A minibinder against a Bacillaceae NUDIX domain protein

This site asks a binder to satisfy two kinds of chemistry at once: exposed backbone groups that need hydrogen-bond partners, and a nonpolar patch bordered by glutamates. The target is a NUDIX domain-containing protein from Bacillaceae, and the binder is an 85-residue minibinder that meets it with β-strands.

Target sequence: MIIFGEKEANISYTWRPGVYGIVFNEKKDQIALIQTEDGKYFLPGGGLENGESHSECLLREGIEEMGMVLELGDFIGSAQRYFFSTKDRKHYLVEGHFYSGKIKGRAGDPTEPGHFLRWTATEEAVARLFQEHQSWAVERALMMGKNVTSS

Starting binder sequence: DRRYVPLEVLVRDAEGNVSRRRTLVPRTRGPVPIRVFVYREVNGRPRGYAYLVEVYLSDLRPGRPLRVRLRPRGGNLATAEVSLV

Backbone model:
């Protein structure tokens, strides 16, 4: 599993596994990103909770962050990142499990405050994402799509 | 679509690791950000280093790569060559 960021010596890191969806629009020229109030962009998804499966996690996060029913699709990859949260004052080893995702329907309004769905051009998404391992996952998804469609 | 420009970006870090990426960027007058990853093995584990390359399309010439020095946060110095495809 590839890893991003630098481990600080003599620091205890909290392991945080999570599931993230790479969700294309119907034309496949845009990807769903989540913009937070501080202007940073992330993939829809988050930490695994209460023994949930990867499908259950993405479904829950899709409803919370974008008000959409997300179905977990093809596996893209997994990656880790060393991270210091200034908000939590904690060091994390985040571990993303990345899948393609499909919108199956609208569930209602998003319930997570301060999260805004932004349909972002696929050409721009890799540079716009805040976290390196999420940018890596989108690049993998785009390269996998090119291999399938370039026959 | 003519709204996008195909570019090739080659990044070489100070340790000689190389990454090459072809990408489409929007045709704009402002700086165009391009994310490129360089990979290496450290203590038997794959490590990723992300570089953000910013260029103006007006600085690019056919057949003449544009060279840019990069200093990522917490990473090694690197150079990028950006070319029109």
């Amino acid at each position: 599993m590839i890893i991003f960021g630098e481990k600080e010596a003599n620091i205890s890191y909290t392991w945080r596994p999570g599931v993230y969806g790479i969700v294309f629009n119907e034309k496949k020229d845009q990807i769903a990103l989540i913009q937070t109030e501080d202007g940073k962009y992330f993939l829809p998804g988050g930490g695994l909770e209460n023994g949930e499966s990867h499908s259950e996690c993405l479904l829950r996060e899709g409803i919370e962050e974008m008000g959409m029913v997300l179905e977990l699709g093809d596996f893209i990859g997994s990656a880790q990142r060393y991270f210091f949260s200034t908000k939590d004052r904690k060091h994390y080893l985040v571990e993303g499990h990345f899948y393609s995702g499909k919108i199956k329907g609208r569930a209602g309004d998003p319930t997570e405050p301060g999260h805004f769905l932004r349909w972002t051009a696929t050409e721009e998404a890799v540079a716009r994402l805040f976290q390196e391992h999420q940018s890596w996952a989108v690049e993998r998804a785009l390269m996998m799509g090119k291999n399938v469609t370039s026959s | 679509d003519r709204r996008y420009v195909p570019l090739e970006v080659l990044v070489r870090d100070a340790e000689g690791n190389v990454s090459r990426r072809r990408t489409l960027v929007p045709r704009t007058r402002g700086p165009v950000p391009i994310r490129v990853f360089v990979y290496r093995e450290v203590n038997g584990r794959p490590r990723g280093y992300a570089y953000l390359v910013e260029v103006y399309l007006s600085d690019l010439r056919p057949g003449r790569p544009l060279r840019v020095r990069l200093r990522p946060r917490g990473g090694n110095l690197a150079t990028a060559e950006v070319s029109l495809v």

At the start, binder strand 4 runs along the target's N-terminal segment, Ile2 to Glu6. Strand 3 lies across the helical surface bearing Ala127 and Trp136, while strands 1 and 2 reach the target's Glu123, Glu124 and Glu139. All structures and effects on binding here are computed estimates, not measurements. Each trial is made on the baseline, the best design up to that point, and compared with it.

Trial 1. Binder Arg21 to Gly, on strand 2, leaves predicted binding about the same. The salt bridge to target Glu139 disappears, while binder Leu24 settles against target Glu123. Either the ion pair is worth little or the new contact offsets its loss. The baseline keeps arginine.

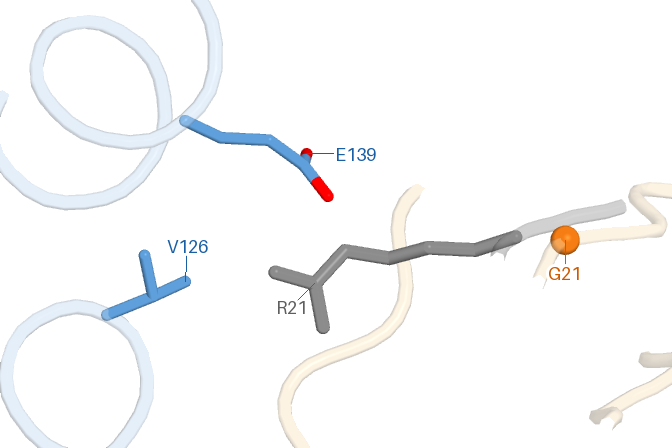
Arg21 to Gly near target Val126 and Glu139, with the old side chain gray, the new one orange and target residues blue. Dashes in these pictures mark polar contacts in a single prediction; the description keeps to bonds found in a majority of the models.

Trial 2. Binder Leu24 to Arg, also on strand 2, is expected to enhance affinity. Leucine only grazes target Glu123, whereas arginine lies against it and forms a salt bridge. A long side chain ending in a positive charge seems the better match for this acidic spot on the helix. Arg24 enters the baseline.

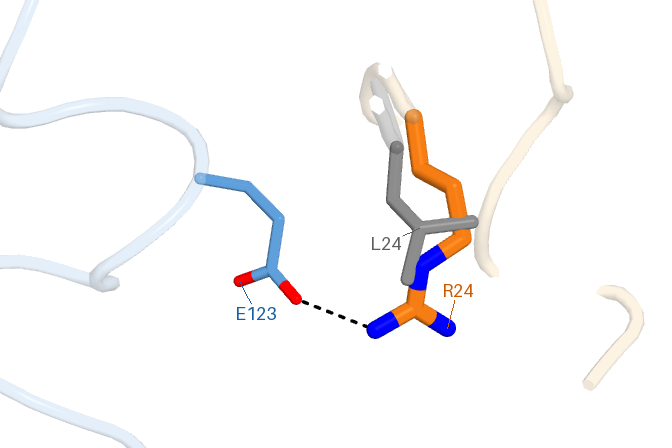
Leu24 to Arg beside target Glu123.

Trial 3. With binder Gly48 to Tyr, on strand 4, predicted binding is much weaker. Glycine makes a main-chain hydrogen bond with target Ile3, but the variant cannot be placed reliably on the target. Where two backbones approach so closely, there is probably no room for a rigid aromatic ring. Gly48 stays.

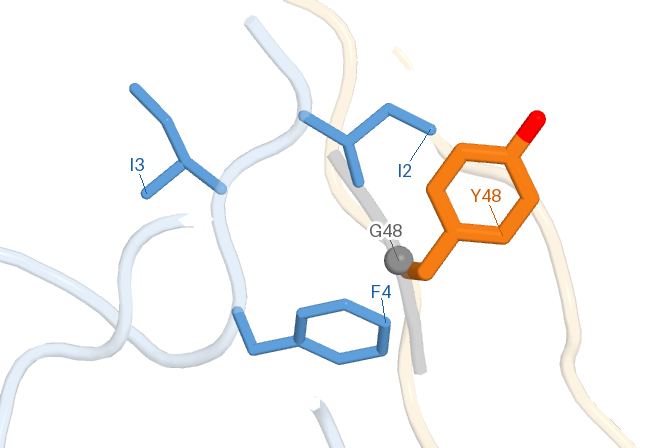
Gly48 to Tyr with target Ile2, Ile3 and Phe4.

Trial 4. Binder Arg35 to Thr and Phe37 to His, both on strand 3, are together expected to reduce affinity sharply. In the baseline, Arg35 rests on target Val126 and Ala127 and hydrogen-bonds to the backbone of Ala127 and Leu129. Phe37 sits among target Phe4, Ser135, Trp136 and Glu139. The variant has no dependable binding mode and is set aside. Threonine lacks arginine's reach and histidine is more polar than phenylalanine, so either could be responsible.

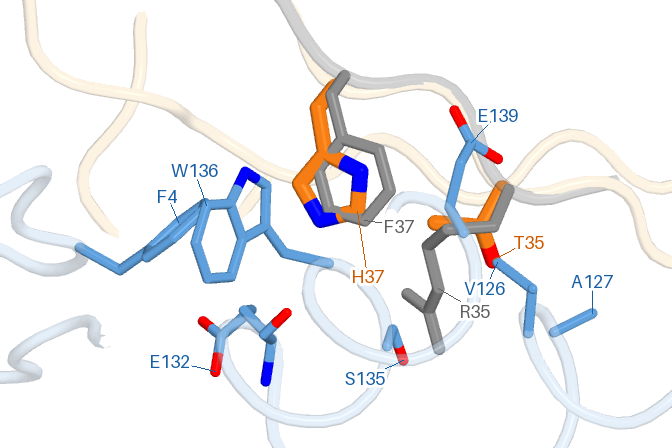
Arg35 to Thr and Phe37 to His, laid onto the baseline pose, with target residues including Phe4, Val126, Ala127 and Trp136.

Trial 5. Binder Arg21 to Lys with Pro46 to Glu gives stronger predicted binding. Lys21 preserves the salt bridge to target Glu139. On strand 4, Glu46 touches target Ile2 and pairs with the Ile3 backbone just as proline does, so the contacts do not explain the gain. Removing proline may let the strand adopt a more regular shape, although neither replacement is tested alone. Both are carried forward.

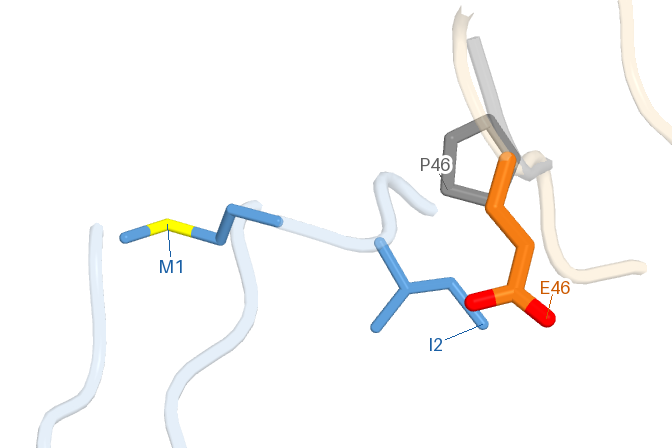
Pro46 to Glu next to target Met1 and Ile2.

Trial 6. Binder Phe37 to Tyr is expected to reduce affinity greatly. The ring still meets target Phe4, Ser135 and Trp136, and trades contact with Glu139 for Glu132. It also gains hydrogen bonds to Ser135 and to the backbone of Glu132 and Trp136, while binder Arg35 loses its packing against target Ala127. Those bonds apparently do not repay the cost of desolvating a hydroxyl and fitting it into a snug pocket. Phe37 is retained.

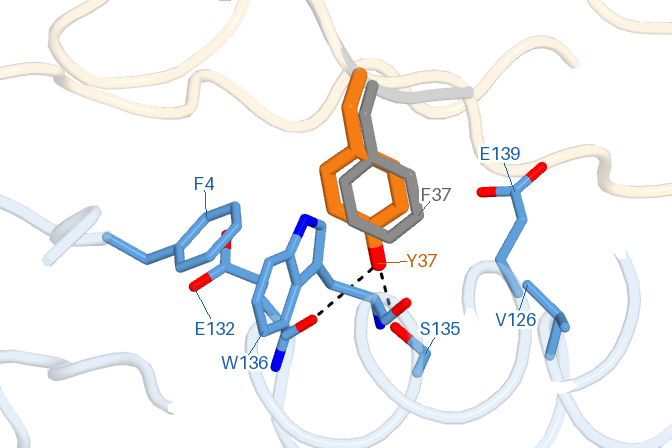
Phe37 to Tyr among target Phe4, Glu132, Ser135, Trp136 and Glu139.

Trial 7. Binder Arg45 to Val and Gly48 to Ala, both on strand 4, leave predicted affinity essentially unchanged. Valine still touches target Ile3 but gives up arginine's hydrogen bonds to Gln80 and the Met1 backbone. Alanine keeps the main-chain bond to Ile3 and adds contact with target Ile2 and Phe4. A methyl group appears to fit at position 48, but the pair brings no net benefit and is not adopted.

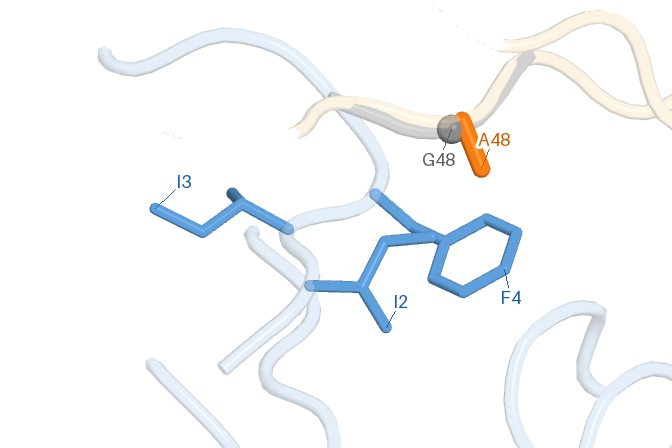
Gly48 to Ala alongside target Ile2, Ile3 and Phe4.

Trial 8. For binder Phe37 to Trp with Arg47 to Met, predicted binding is far weaker. Tryptophan retains contact with target Phe4, Ser135 and Trp136 but not Glu139, against which binder Lys21 now rests. Met47, on strand 4, still touches target Ile3 but loses the hydrogen bond to the Gly5 backbone. Binder Arg35 also stops packing against Ala127, and Arg45 releases target Met1 and Gln80. The larger ring may unsettle its neighbours, though methionine could share the blame. Neither is kept.

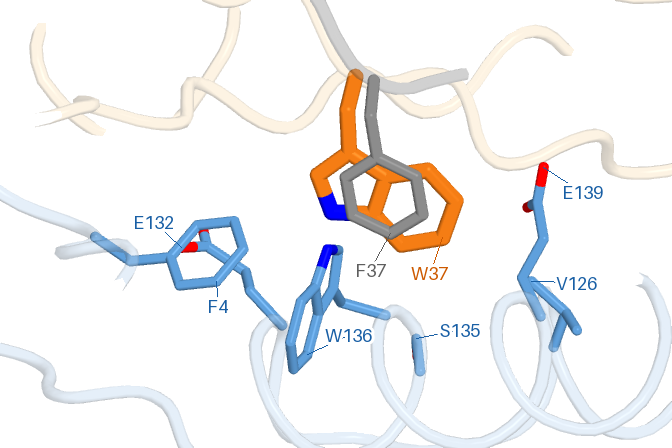
Phe37 to Trp with target Phe4, Ser135, Trp136 and Glu139 among the residues drawn.

Trial 9. Binder Arg35 to Gly with Arg73 to Tyr is expected to reduce affinity severely. No trustworthy arrangement of the complex emerges. Arg73 lies in a loop without a consistent target contact in this baseline, whereas glycine at 35 removes the side chain that grips the target from Val126 to Leu129. That loss is the likelier cause, although the pair cannot prove it. The baseline stands.

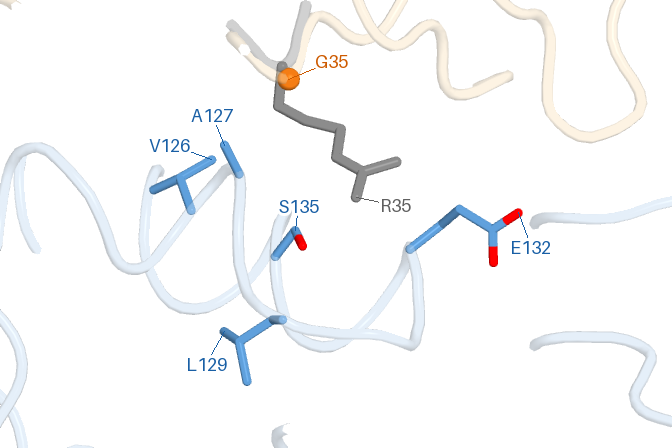
Arg35 to Gly, superimposed on the baseline pose, near target Val126, Ala127 and Leu129.

Trial 10. Binder Glu46 to Leu with Gly48 to Ala makes predicted binding weaker. Both positions keep their main-chain bonds to target Ile3; leucine touches Ile2 as glutamate does, and alanine reaches Phe4. Binder Tyr39 gains a hydrogen bond to target Trp136, while Arg45 loses those to Met1 and Gln80. Since alanine is tolerated in trial 7, suspicion falls on leucine or on the combination, and both replacements are dropped.

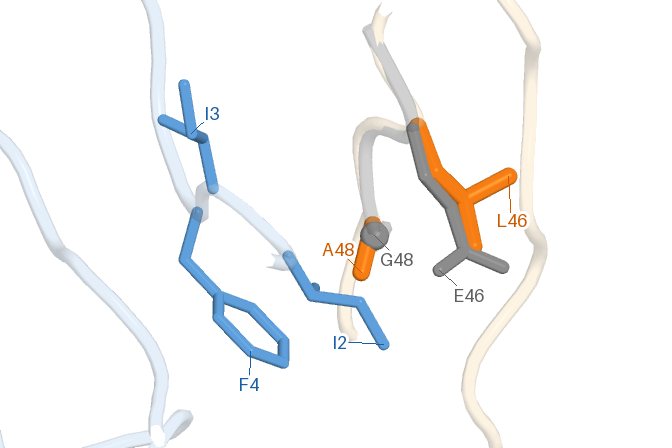
Glu46 to Leu and Gly48 to Ala along target Ile2, Ile3 and Phe4.

Trial 11. With binder Arg35 to Tyr and Arg45 to Val, predicted binding is much weaker. Tyrosine covers target Val126 and Ala127 but makes none of arginine's hydrogen bonds to the Ala127 and Leu129 backbone. Valine again keeps only its contact with target Ile3. Given that Val45 is tolerated in trial 7, the result suggests that packing alone is insufficient at position 35. Both arginines remain.

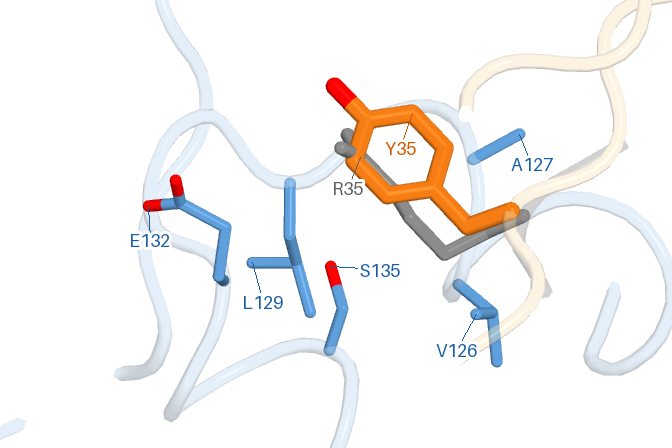
Arg35 to Tyr beside target Val126, Ala127 and Leu129.

Trial 12. Binder Pro62 to Arg has no appreciable effect on predicted affinity. Neither residue engages the target consistently from this loop, so the added charge has no evident partner. The baseline keeps proline.

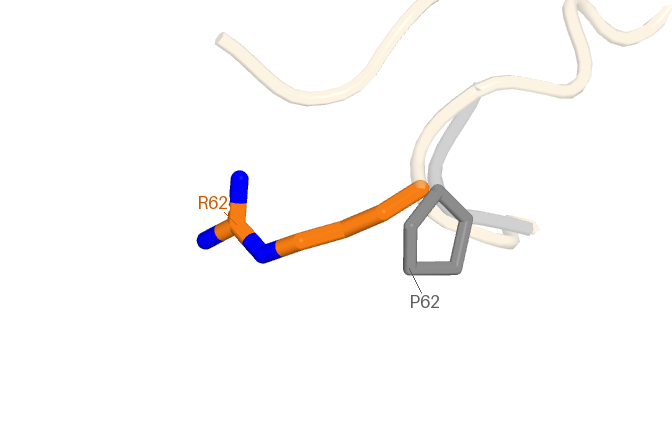
Pro62 to Arg, with no target residue near enough to draw.

Trial 13. Binder Arg35 to Met together with Gly48 to Leu is expected to reduce affinity greatly. The variant's position on the target is too uncertain to read contacts from. Methionine offers much of arginine's length without its hydrogen-bond donors, and leucine may crowd the backbone pairing at target Ile3. Their effects cannot be separated, and neither goes forward.

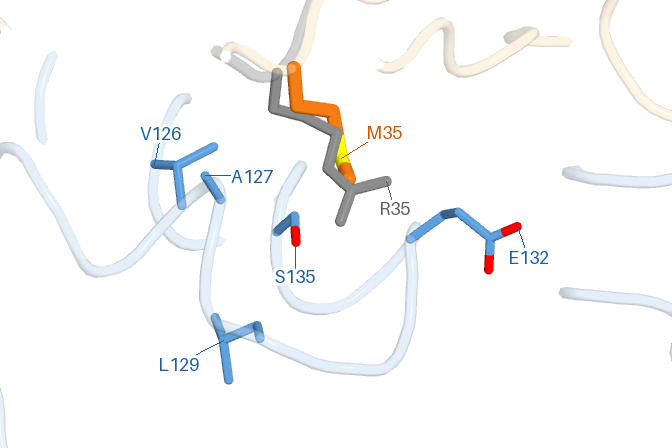
Arg35 to Met with target Val126, Ala127, Leu129, Glu132 and Ser135.

Trial 14. Binder Arg45 to Val, now alone, leaves predicted binding about level. Contact with target Ile3 persists, the hydrogen bonds to Met1 and Gln80 go, and binder Arg47 picks up a bond to the Ile3 backbone. The polar contacts of Arg45 thus look dispensable, which points more firmly to Tyr35 as the problem in trial 11. The baseline is unchanged.

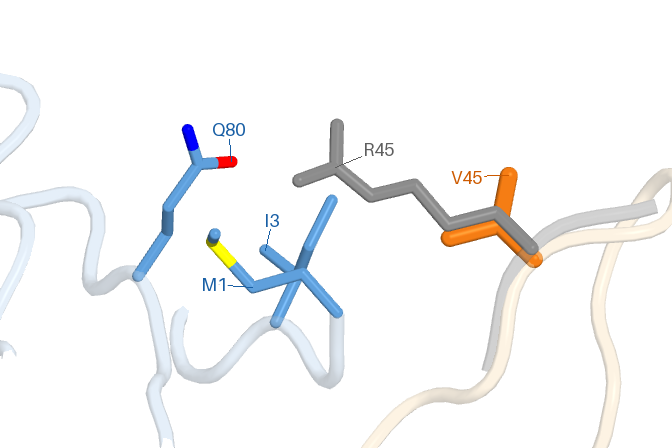
Arg45 to Val near target Met1, Ile3 and Gln80.

Trial 15. Binder Pro72 to Asn, on strand 5, is expected to enhance affinity. Position 72 makes no lasting target contact before or after. Its neighbour Arg73, however, now lies against target Phe130, hydrogen-bonds to that residue's backbone and forms a salt bridge with Glu132. Releasing proline's constraint probably lets the adjoining loop bring this arginine to the target. Asn72 joins the baseline.

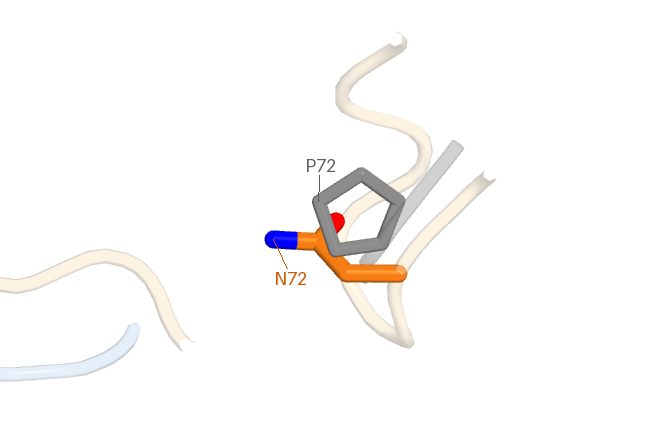
Pro72 to Asn, with no target residue within drawing distance.

Trial 16. Binder Gly48 to Met gives weaker predicted binding. The main-chain bond to target Ile3 survives, methionine contacts Ile2 and Phe4, and binder Tyr49 gains a hydrogen bond to target Glu6. In exchange, binder Tyr39 comes away from Trp136, and Arg45 from Ile3 and Gln80. A flexible side chain seems easier to accommodate here than tyrosine, but still at the expense of the surrounding fit. Glycine is kept.

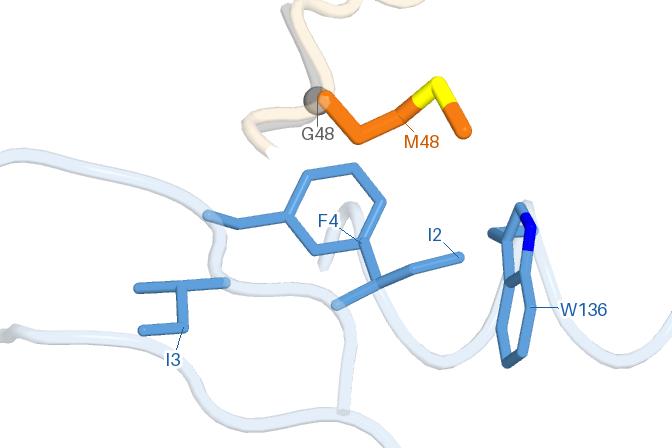
Gly48 to Met among target Ile2, Ile3, Phe4 and Trp136.

Trial 17. After binder Pro33 to Arg, on strand 3, predicted affinity is much the same. Proline rests on target Ala127, whereas arginine only brushes it and finds no salt bridge. Close packing from this position appears to matter little, and the replacement is not taken up.

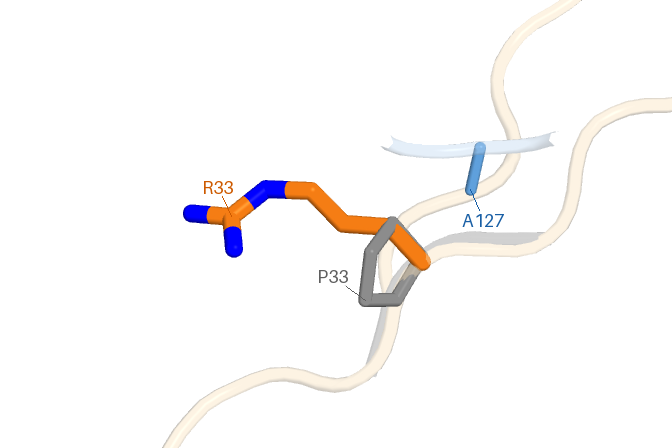
Pro33 to Arg beside target Ala127.

Trial 18. Binder Tyr39 to Val, also on strand 3, makes little difference to predicted binding. Valine keeps the contact with target Ile2 but no longer reaches Trp136. A smaller nonpolar residue well suited to a strand seems sufficient here. With nothing gained, Tyr39 stays.

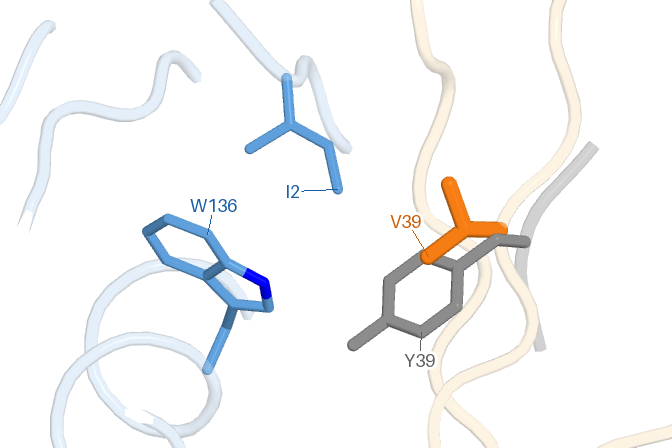
Tyr39 to Val with target Ile2 and Trp136.

The best design overall is the one from trial 15, which carries Arg21 to Lys, Leu24 to Arg, Pro46 to Glu and Pro72 to Asn. Its predicted binding is far stronger than that of the start, and its interface is modelled with confidence.

Final binder sequence: DRRYVPLEVLVRDAEGNVSRKRTRVPRTRGPVPIRVFVYREVNGRERGYAYLVEVYLSDLRPGRPLRVRLRNRGGNLATAEVSLV

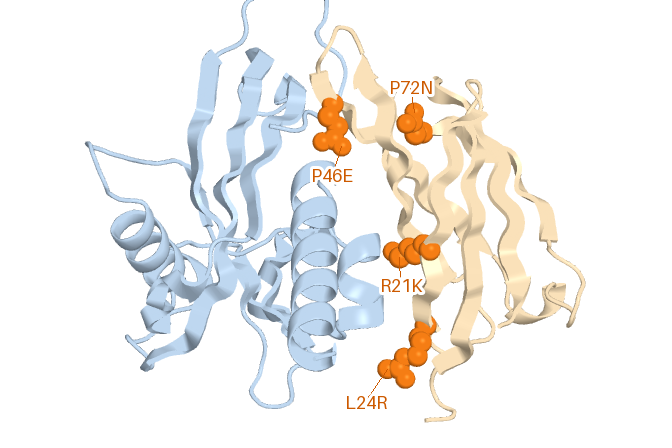
The whole final complex, with the target pale blue, the binder pale orange and side chains that differ from the start as orange spheres.

The predictions favor an interface built around binder positions 35, 37 and 48. Position 35 calls for arginine, which both covers target Val126 and Ala127 and donates hydrogen bonds to the nearby backbone. Position 37 calls for phenylalanine against target Phe4 and Trp136. Every variant altering either fares much worse, though only Phe37 to Tyr is tested alone. Position 48 should be glycine, or perhaps alanine, so that strand 4 can pair closely with target Ile3.

Around this core, the predictions favor Arg24 opposite target Glu123, Lys21 and Glu46 taken together, and asparagine in place of proline at 72. That asparagine apparently lets binder Arg73 reach target Phe130 and Glu132, despite the like charge of target Arg81 nearby. Binder positions 21, 33, 39, 45 and 62 tolerate the replacements tried. The things to avoid are bulk at 48, a more polar or larger ring at 37, and loss of the arginine at 35, even when a replacement brings new contacts of its own.